The target is a methyltransferase type 11 domain-containing protein from Xanthomonadaceae.

Target sequence: MPAFAFTRQPDALAWFGSGHGGSILASEHARVSQALTSRSPQPWLWVSPLGGDPAHGATPATRGVHLLATATSHRLTGHVRCGLPLPLPTEAVGAIVLQHVLDAGDPQPLLQECARVLEPGGRLWLFVLNPWSPYRLRWRGAGLVPRGLGQWHLQLAAAGLVASQHVLHYGPVWRGVPDAPGHGPAPFRAARLLEAEKRVAGLIPPAPVARAWRAAPAA

Starting minibinder sequence: SMSREETIKELKRVLREKYGINASSVEDDDFPLPTEELVKILRELIKSKDPIAALLALFFARRRER

Predicted starting complex, target first:
């Protein structure tokens, strides 16, 4: 028998490299690109799943750092190989995109570092799986831990970020569609986008302009 | 000439003191460049004021010196 060397516990975020996971990432890419460039000339930080390939040469022209994460935020690769703390200065970036990198493991270590490196008034885009989507059957057994909006609002607040009331939905309900944000009823799409801002004391707070899913703290 | 260990120690010190970059999570083996190139980058860090450019110059995963 040849040596039986297999990894029985693949990293949970590696699921985003599958066809089903890749469909979610593809549906989000246009918004990711918009978010990363939205605070030019400030540099950006983009953290996406190691093993996923969400972009085909669509790196924004502005300066930024793209890191690739596993389910534990202790190991990051990409532009830099590092762990936490991130080798980035405090308040050095204007925009952060966390793309499905908190769908496993403890969100707080990376969120706290993101809050540190984000400039006052900077913005963070959090893409997460929707636990109420039928698409959850396709990630069953991958080790992913989708969370509800109430949990995310608590996690963001604990890191000192103010979440927008506006929640956007991405990805398919059941079948992926290339080059589209997804189809089917929005509340059942596979992924959600939550936006947050690092509040600067004494500045005008963000205006509440859209109704978003805002769960009360559940318990 | 400085040893690799001394060069990395000085790089981490300059990153921390001048740029506010805590590189403690970057292991010595994660510096992908030869010592001579790290010394060049160390000298550029003394002159530069752009921490993102400094970080990318030091750890630029897509840049190849061939």

All structures and outcomes here are computed, and none has been tested by experiment.

Q: Does S25->D make a stronger binder, a weaker one, or no change compared with the baseline, the best design so far?

A: A much weaker binder, by prediction. S25, in a binder loop, hydrogen-bonds to the backbone of target G83 and P85 and rests against G83 and L84. With aspartate, the binder has no reliable placement. A negative charge probably sits poorly so near backbone carbonyls. The starting design remains the baseline.

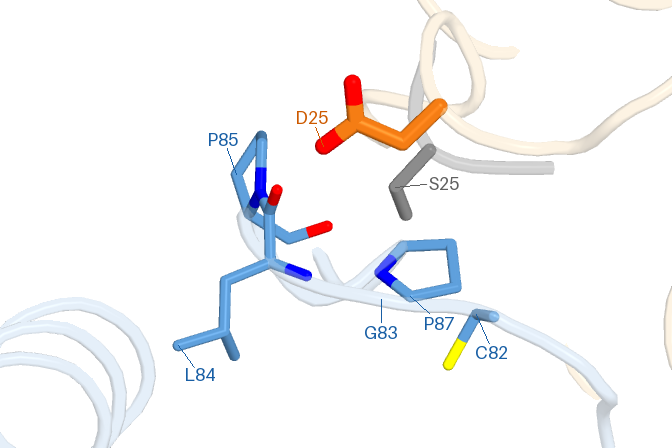
S25->D laid onto the earlier pose near target G83, L84 and P85, with the old side chain gray, the new one orange and target residues blue. Dashes in these pictures mark polar contacts in a single prediction; the description keeps to bonds found in a majority of the models.

Q: After V26->K, does the binder hold the target more or less avidly?

A: Far less avidly, the prediction suggests. The binder's loop residue V26 lies against target P87, and the lysine variant finds no convincing binding position. A long, charged side chain is likely a poor partner for that nonpolar ring. Valine stays.

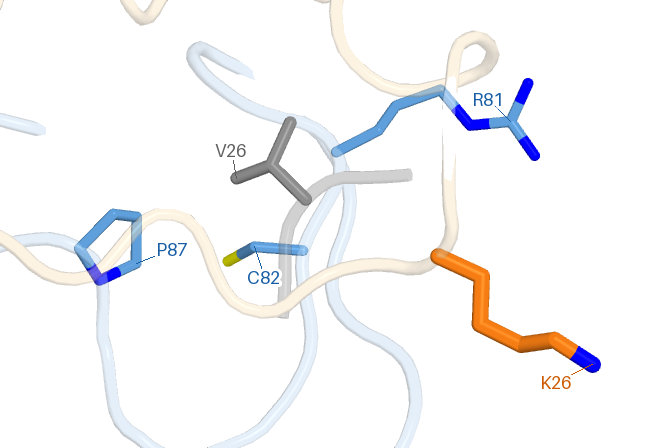
V26->K laid onto the earlier pose beside target R81, C82 and P87.

Q: If L55->I goes into the binder, is the complex more or less stable?

A: More stable, as modelled. In binder helix 3, L55 packs against target L88, whereas isoleucine only grazes target V80 and P87. Binder F60 also gains contact with target H79. The branched side chain may let the helix settle differently, since its own light contacts hardly explain the gain. This variant becomes the baseline.

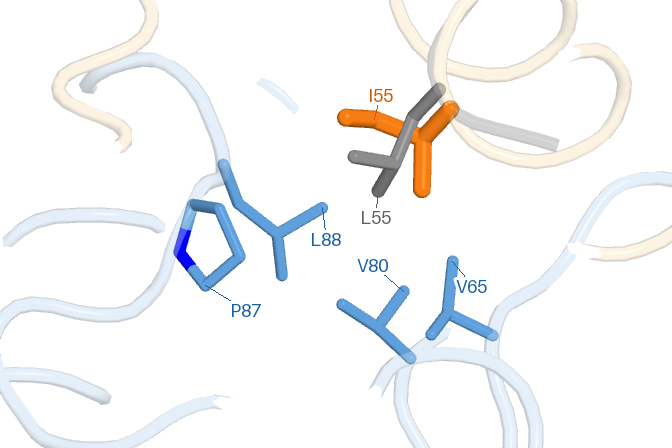
L55->I among target V65, V80, P87 and L88.

Q: Does E27->L/I52->M retain, exceed or fall short of the baseline's binding?

A: It is predicted to fall far short. In the baseline, binder loop residue E27 brushes target R75, and I52 in helix 3 nestles against target P43, R63 and V65. The variant cannot be placed with confidence. Losing an acid near arginine could matter, as could trading a compact side chain for a flexible one, but the effects cannot be separated. Neither substitution is kept.

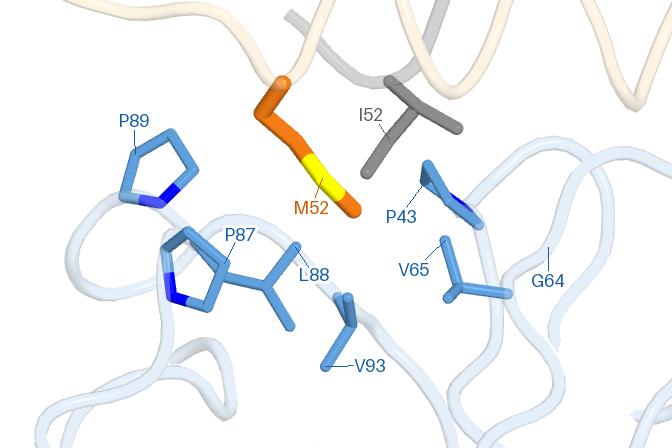
I52->M near target P43, V65 and L88.

Q: Is V26->I/L45->I a better, worse or equivalent binder?

A: A better binder, the computation says. Isoleucine at binder position 26 keeps the contact with target P87 and also reaches C82. Position 45, in binder helix 2, makes no lasting target contact with either side chain. Fuller nonpolar packing at 26 is a plausible explanation, though an effect of I45 on the fold cannot be excluded. Both join the baseline.

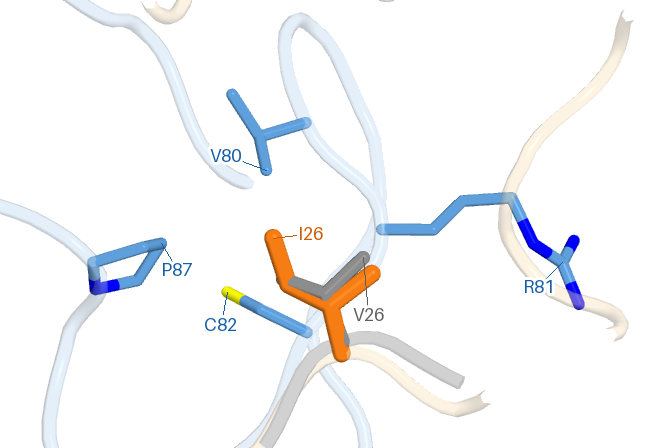
V26->I beside target V80, R81, C82 and P87.

Q: After S24->N/D50->E, how well does this binder bind?

A: Much less well than before, by prediction. In the baseline's loops, S24 just touches target P85 and D50 forms a salt bridge with target R63. The variant yields no dependable pose. Glutamate keeps the charge but carries it farther out, while asparagine adds bulk to the other loop; either might disturb the fit. Both are dropped.

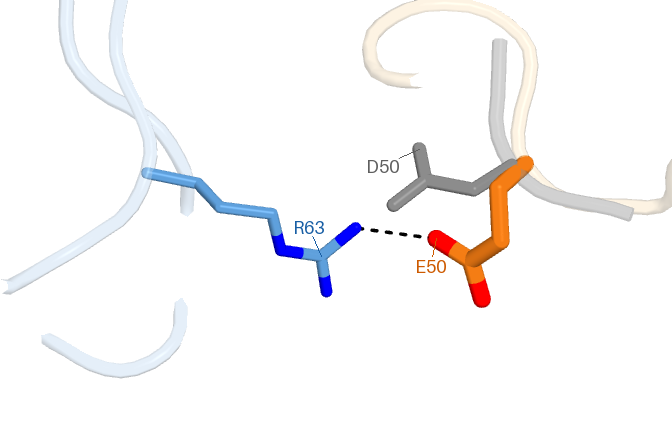
D50->E with target R63.

Q: Which bin does S25->K belong in: stronger binder, weaker binder or no change?

A: The predicted binder is far weaker. Binder S25 fits against target G83, L84 and P85, hydrogen-bonding to that loop's backbone, and lysine leaves the complex without a clear arrangement. Since both charges fare badly here, the site probably needs serine's small size and neutral hydroxyl. Serine stays.

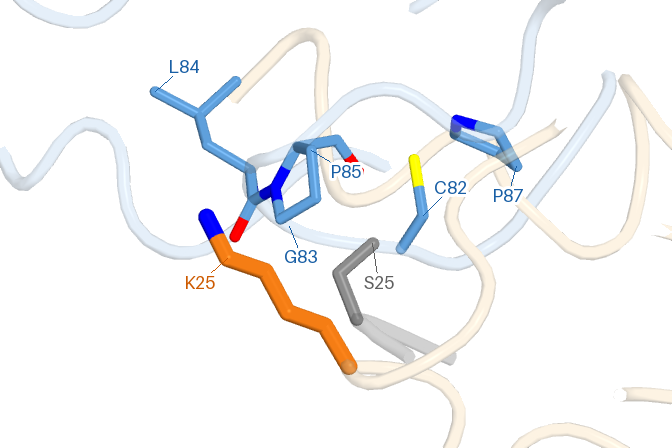
S25->K laid onto the earlier pose near target G83, L84 and P85.

Q: Does I52->M/L56->G make the binder more or less avid?

A: Less avid, it seems from the prediction. Binder M52 keeps contact with target P43 but exchanges target R63 for L88. Glycine at 56 gives up leucine's packing against target H79, although the binder's own R63 now hydrogen-bonds to that histidine. Glycine also tends to loosen helices, which may contribute, but neither substitution is tested alone. The baseline is unchanged.

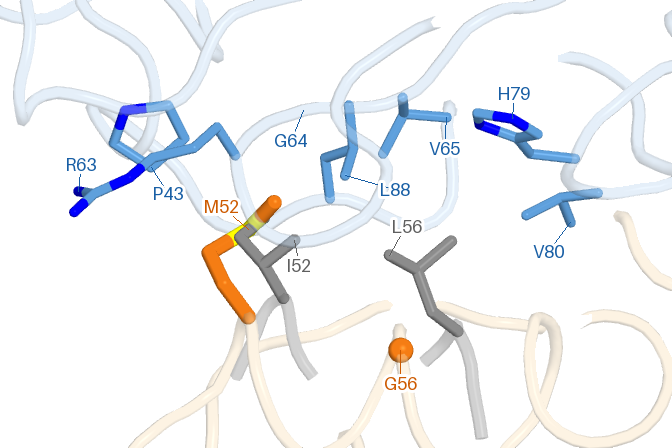
I52->M/L56->G near target P43, R63, H79 and L88.

Q: With F31->Y/I41->V in the binder, is the complex more or less stable?

A: The modelled complex is more stable. Neither binder position, 31 in a loop or 41 in helix 2, touches the target consistently before or after, and binder I52 even loses its contact with target R63. The contacts do not explain this gain, which may arise within the binder's fold. The pair is carried forward.

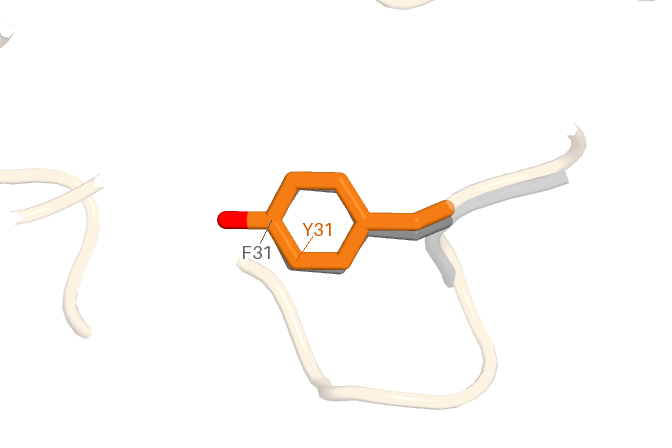
F31->Y, with no target residue near enough to draw.

Q: Does F59->Y exceed, retain or fall short of the baseline's binding?

A: It roughly retains it, as computed. F59, in binder helix 3, lies against target V80 and R81, while tyrosine meets H79 instead. Binder I26 shifts from target C82 to V80, and binder I55 also picks up V80. The rearranged contacts appear to balance out, so the baseline keeps phenylalanine.

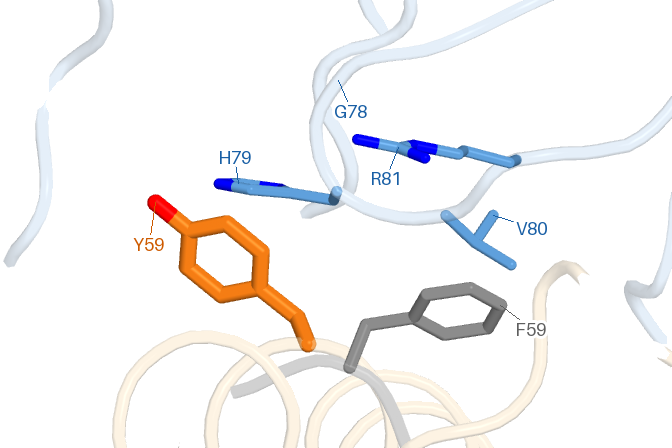
F59->Y beside target H79, V80 and R81.

Q: How does I55->L rate: better binder, worse binder or equivalent?

A: Worse, by prediction. Binder I55 now packs against target P87, and restoring leucine adds contact with V80, yet the variant ranks lower. This agrees with the earlier swap in the opposite direction and suggests that side-chain shape matters more here than the extent of contact. Isoleucine stays.

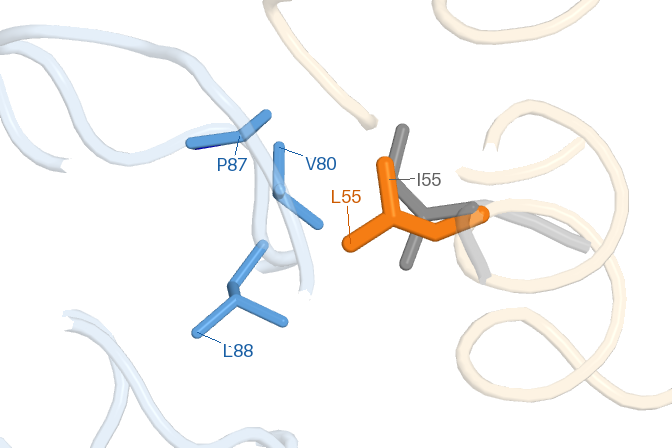
I55->L near target V80, P87 and L88.

Q: How well does the binder bind after D50->E/F59->Y?

A: Probably less well than before, going by the prediction. The salt bridge from binder position 50 to target R63 dwindles to a glancing touch, while binder L56 gains contact with that arginine. Binder Y59 again moves to target H79, and I26 from C82 to V80. Because F59->Y alone is about neutral on this baseline, D50->E is the likely cost, its extra length apparently spoiling the charge pairing. Neither is adopted.

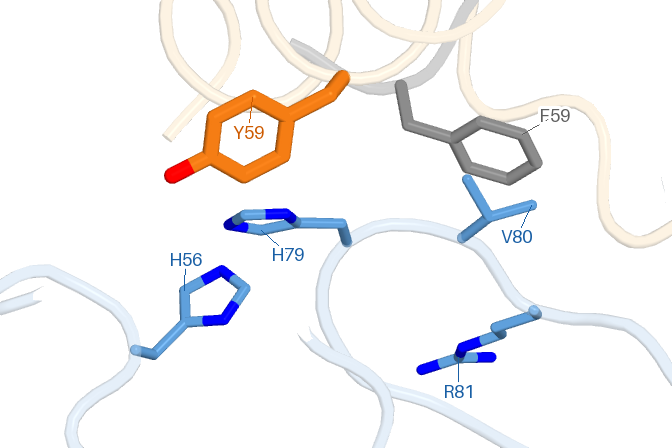
F59->Y near target H56, H79, V80 and R81.

Q: Does I21->L/F59->Y sort as a stronger binder, a weaker binder or no change?

A: A far weaker binder is predicted. In the baseline, binder loop residue I21 rests against target P87 and P89, and F59 against V80 and R81. The variant has no trustworthy pose. As tyrosine alone is tolerated, suspicion falls on I21->L, alone or in combination: leucine is similarly nonpolar, but its different branching may fit the prolines poorly. The baseline stands.

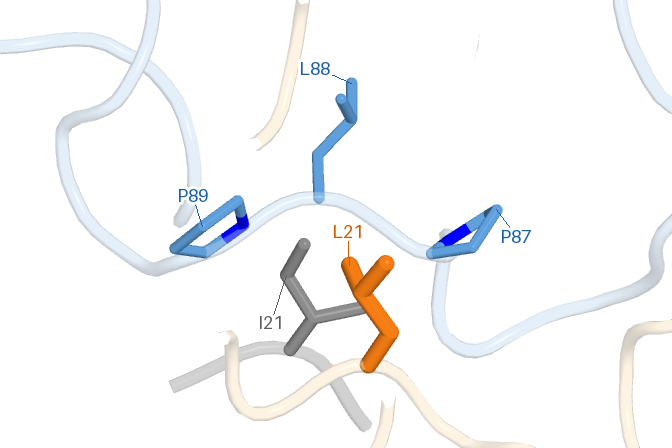
I21->L beside target P87, L88 and P89.

Q: After S24->N/L56->F, is binding more or less avid?

A: Much less avid, as modelled. Binder N24 loses serine's faint contact with target P85. Binder F56 keeps target H79 and adds G64, but F59 loses target R81, perhaps displaced by the neighbouring ring. Both variants containing S24->N do very poorly, which makes it suspect, though it never appears alone. Both substitutions are set aside.

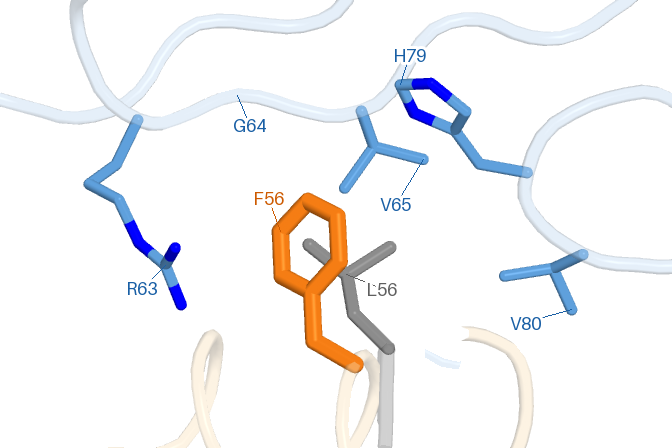
L56->F near target G64, H79 and V80.

Q: If L56->R goes into the binder, does the complex gain or lose stability?

A: It gains stability, by prediction. Arginine preserves leucine's packing against target H79 and adds a hydrogen bond to the backbone of target G64. Binder E27 also gains contact with target R75, and binder I55 with V80. Arginine probably suits this spot because its long stem can pack while its polar tip reaches a backbone carbonyl. The substitution is kept.

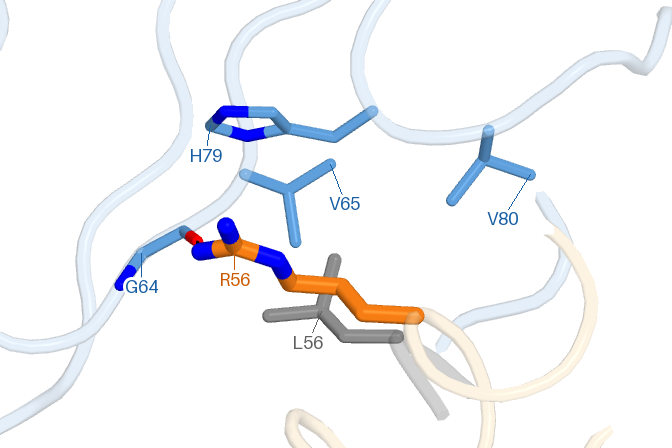
L56->R beside target G64, V65, H79 and V80.

The best design overall carries V26->I/F31->Y/I41->V/L45->I/L55->I/L56->R. It is predicted to bind far better than the starting design, with a confidently modelled interface.

Final sequence: SMSREETIKELKRVLREKYGINASSIEDDDYPLPTEELVKVLREIIKSKDPIAAIRALFFARRRER

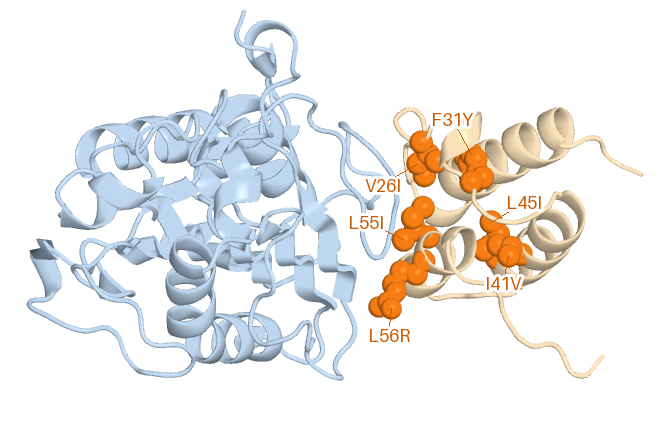
The whole final complex, with the target pale blue, the binder pale orange and side chains that differ from the start as orange spheres.

For this target, the predictions favor a small, neutral serine at binder position 25, hydrogen-bonded to the backbone of target G83 and P85. Around it they favor branched nonpolar side chains: binder I21 against target P87 and P89, I26 against C82 and P87, and I55 against V80 and P87. In helix 3, binder P51 covers target P89, I52 covers P43, G64 and V65, and F59 covers V80 and R81, with tyrosine about as good at 59.

The favored polar contacts come from binder R56, which bonds to the backbone of target G64 while resting on H79, and from acids facing the target's arginines: binder D50 with R63, and E27 and D30 with R75.

The predictions argue against aspartate or lysine at binder position 25, lysine at 26 and leucine at 55. Leucine at 21 and glutamate at 50 also look costly, while leucine at 27, asparagine at 24, methionine at 52 and glycine or phenylalanine at 56 are suspect only as members of pairs. Even conservative swaps deserve care, because a similar side chain or an added contact does not guarantee better predicted binding.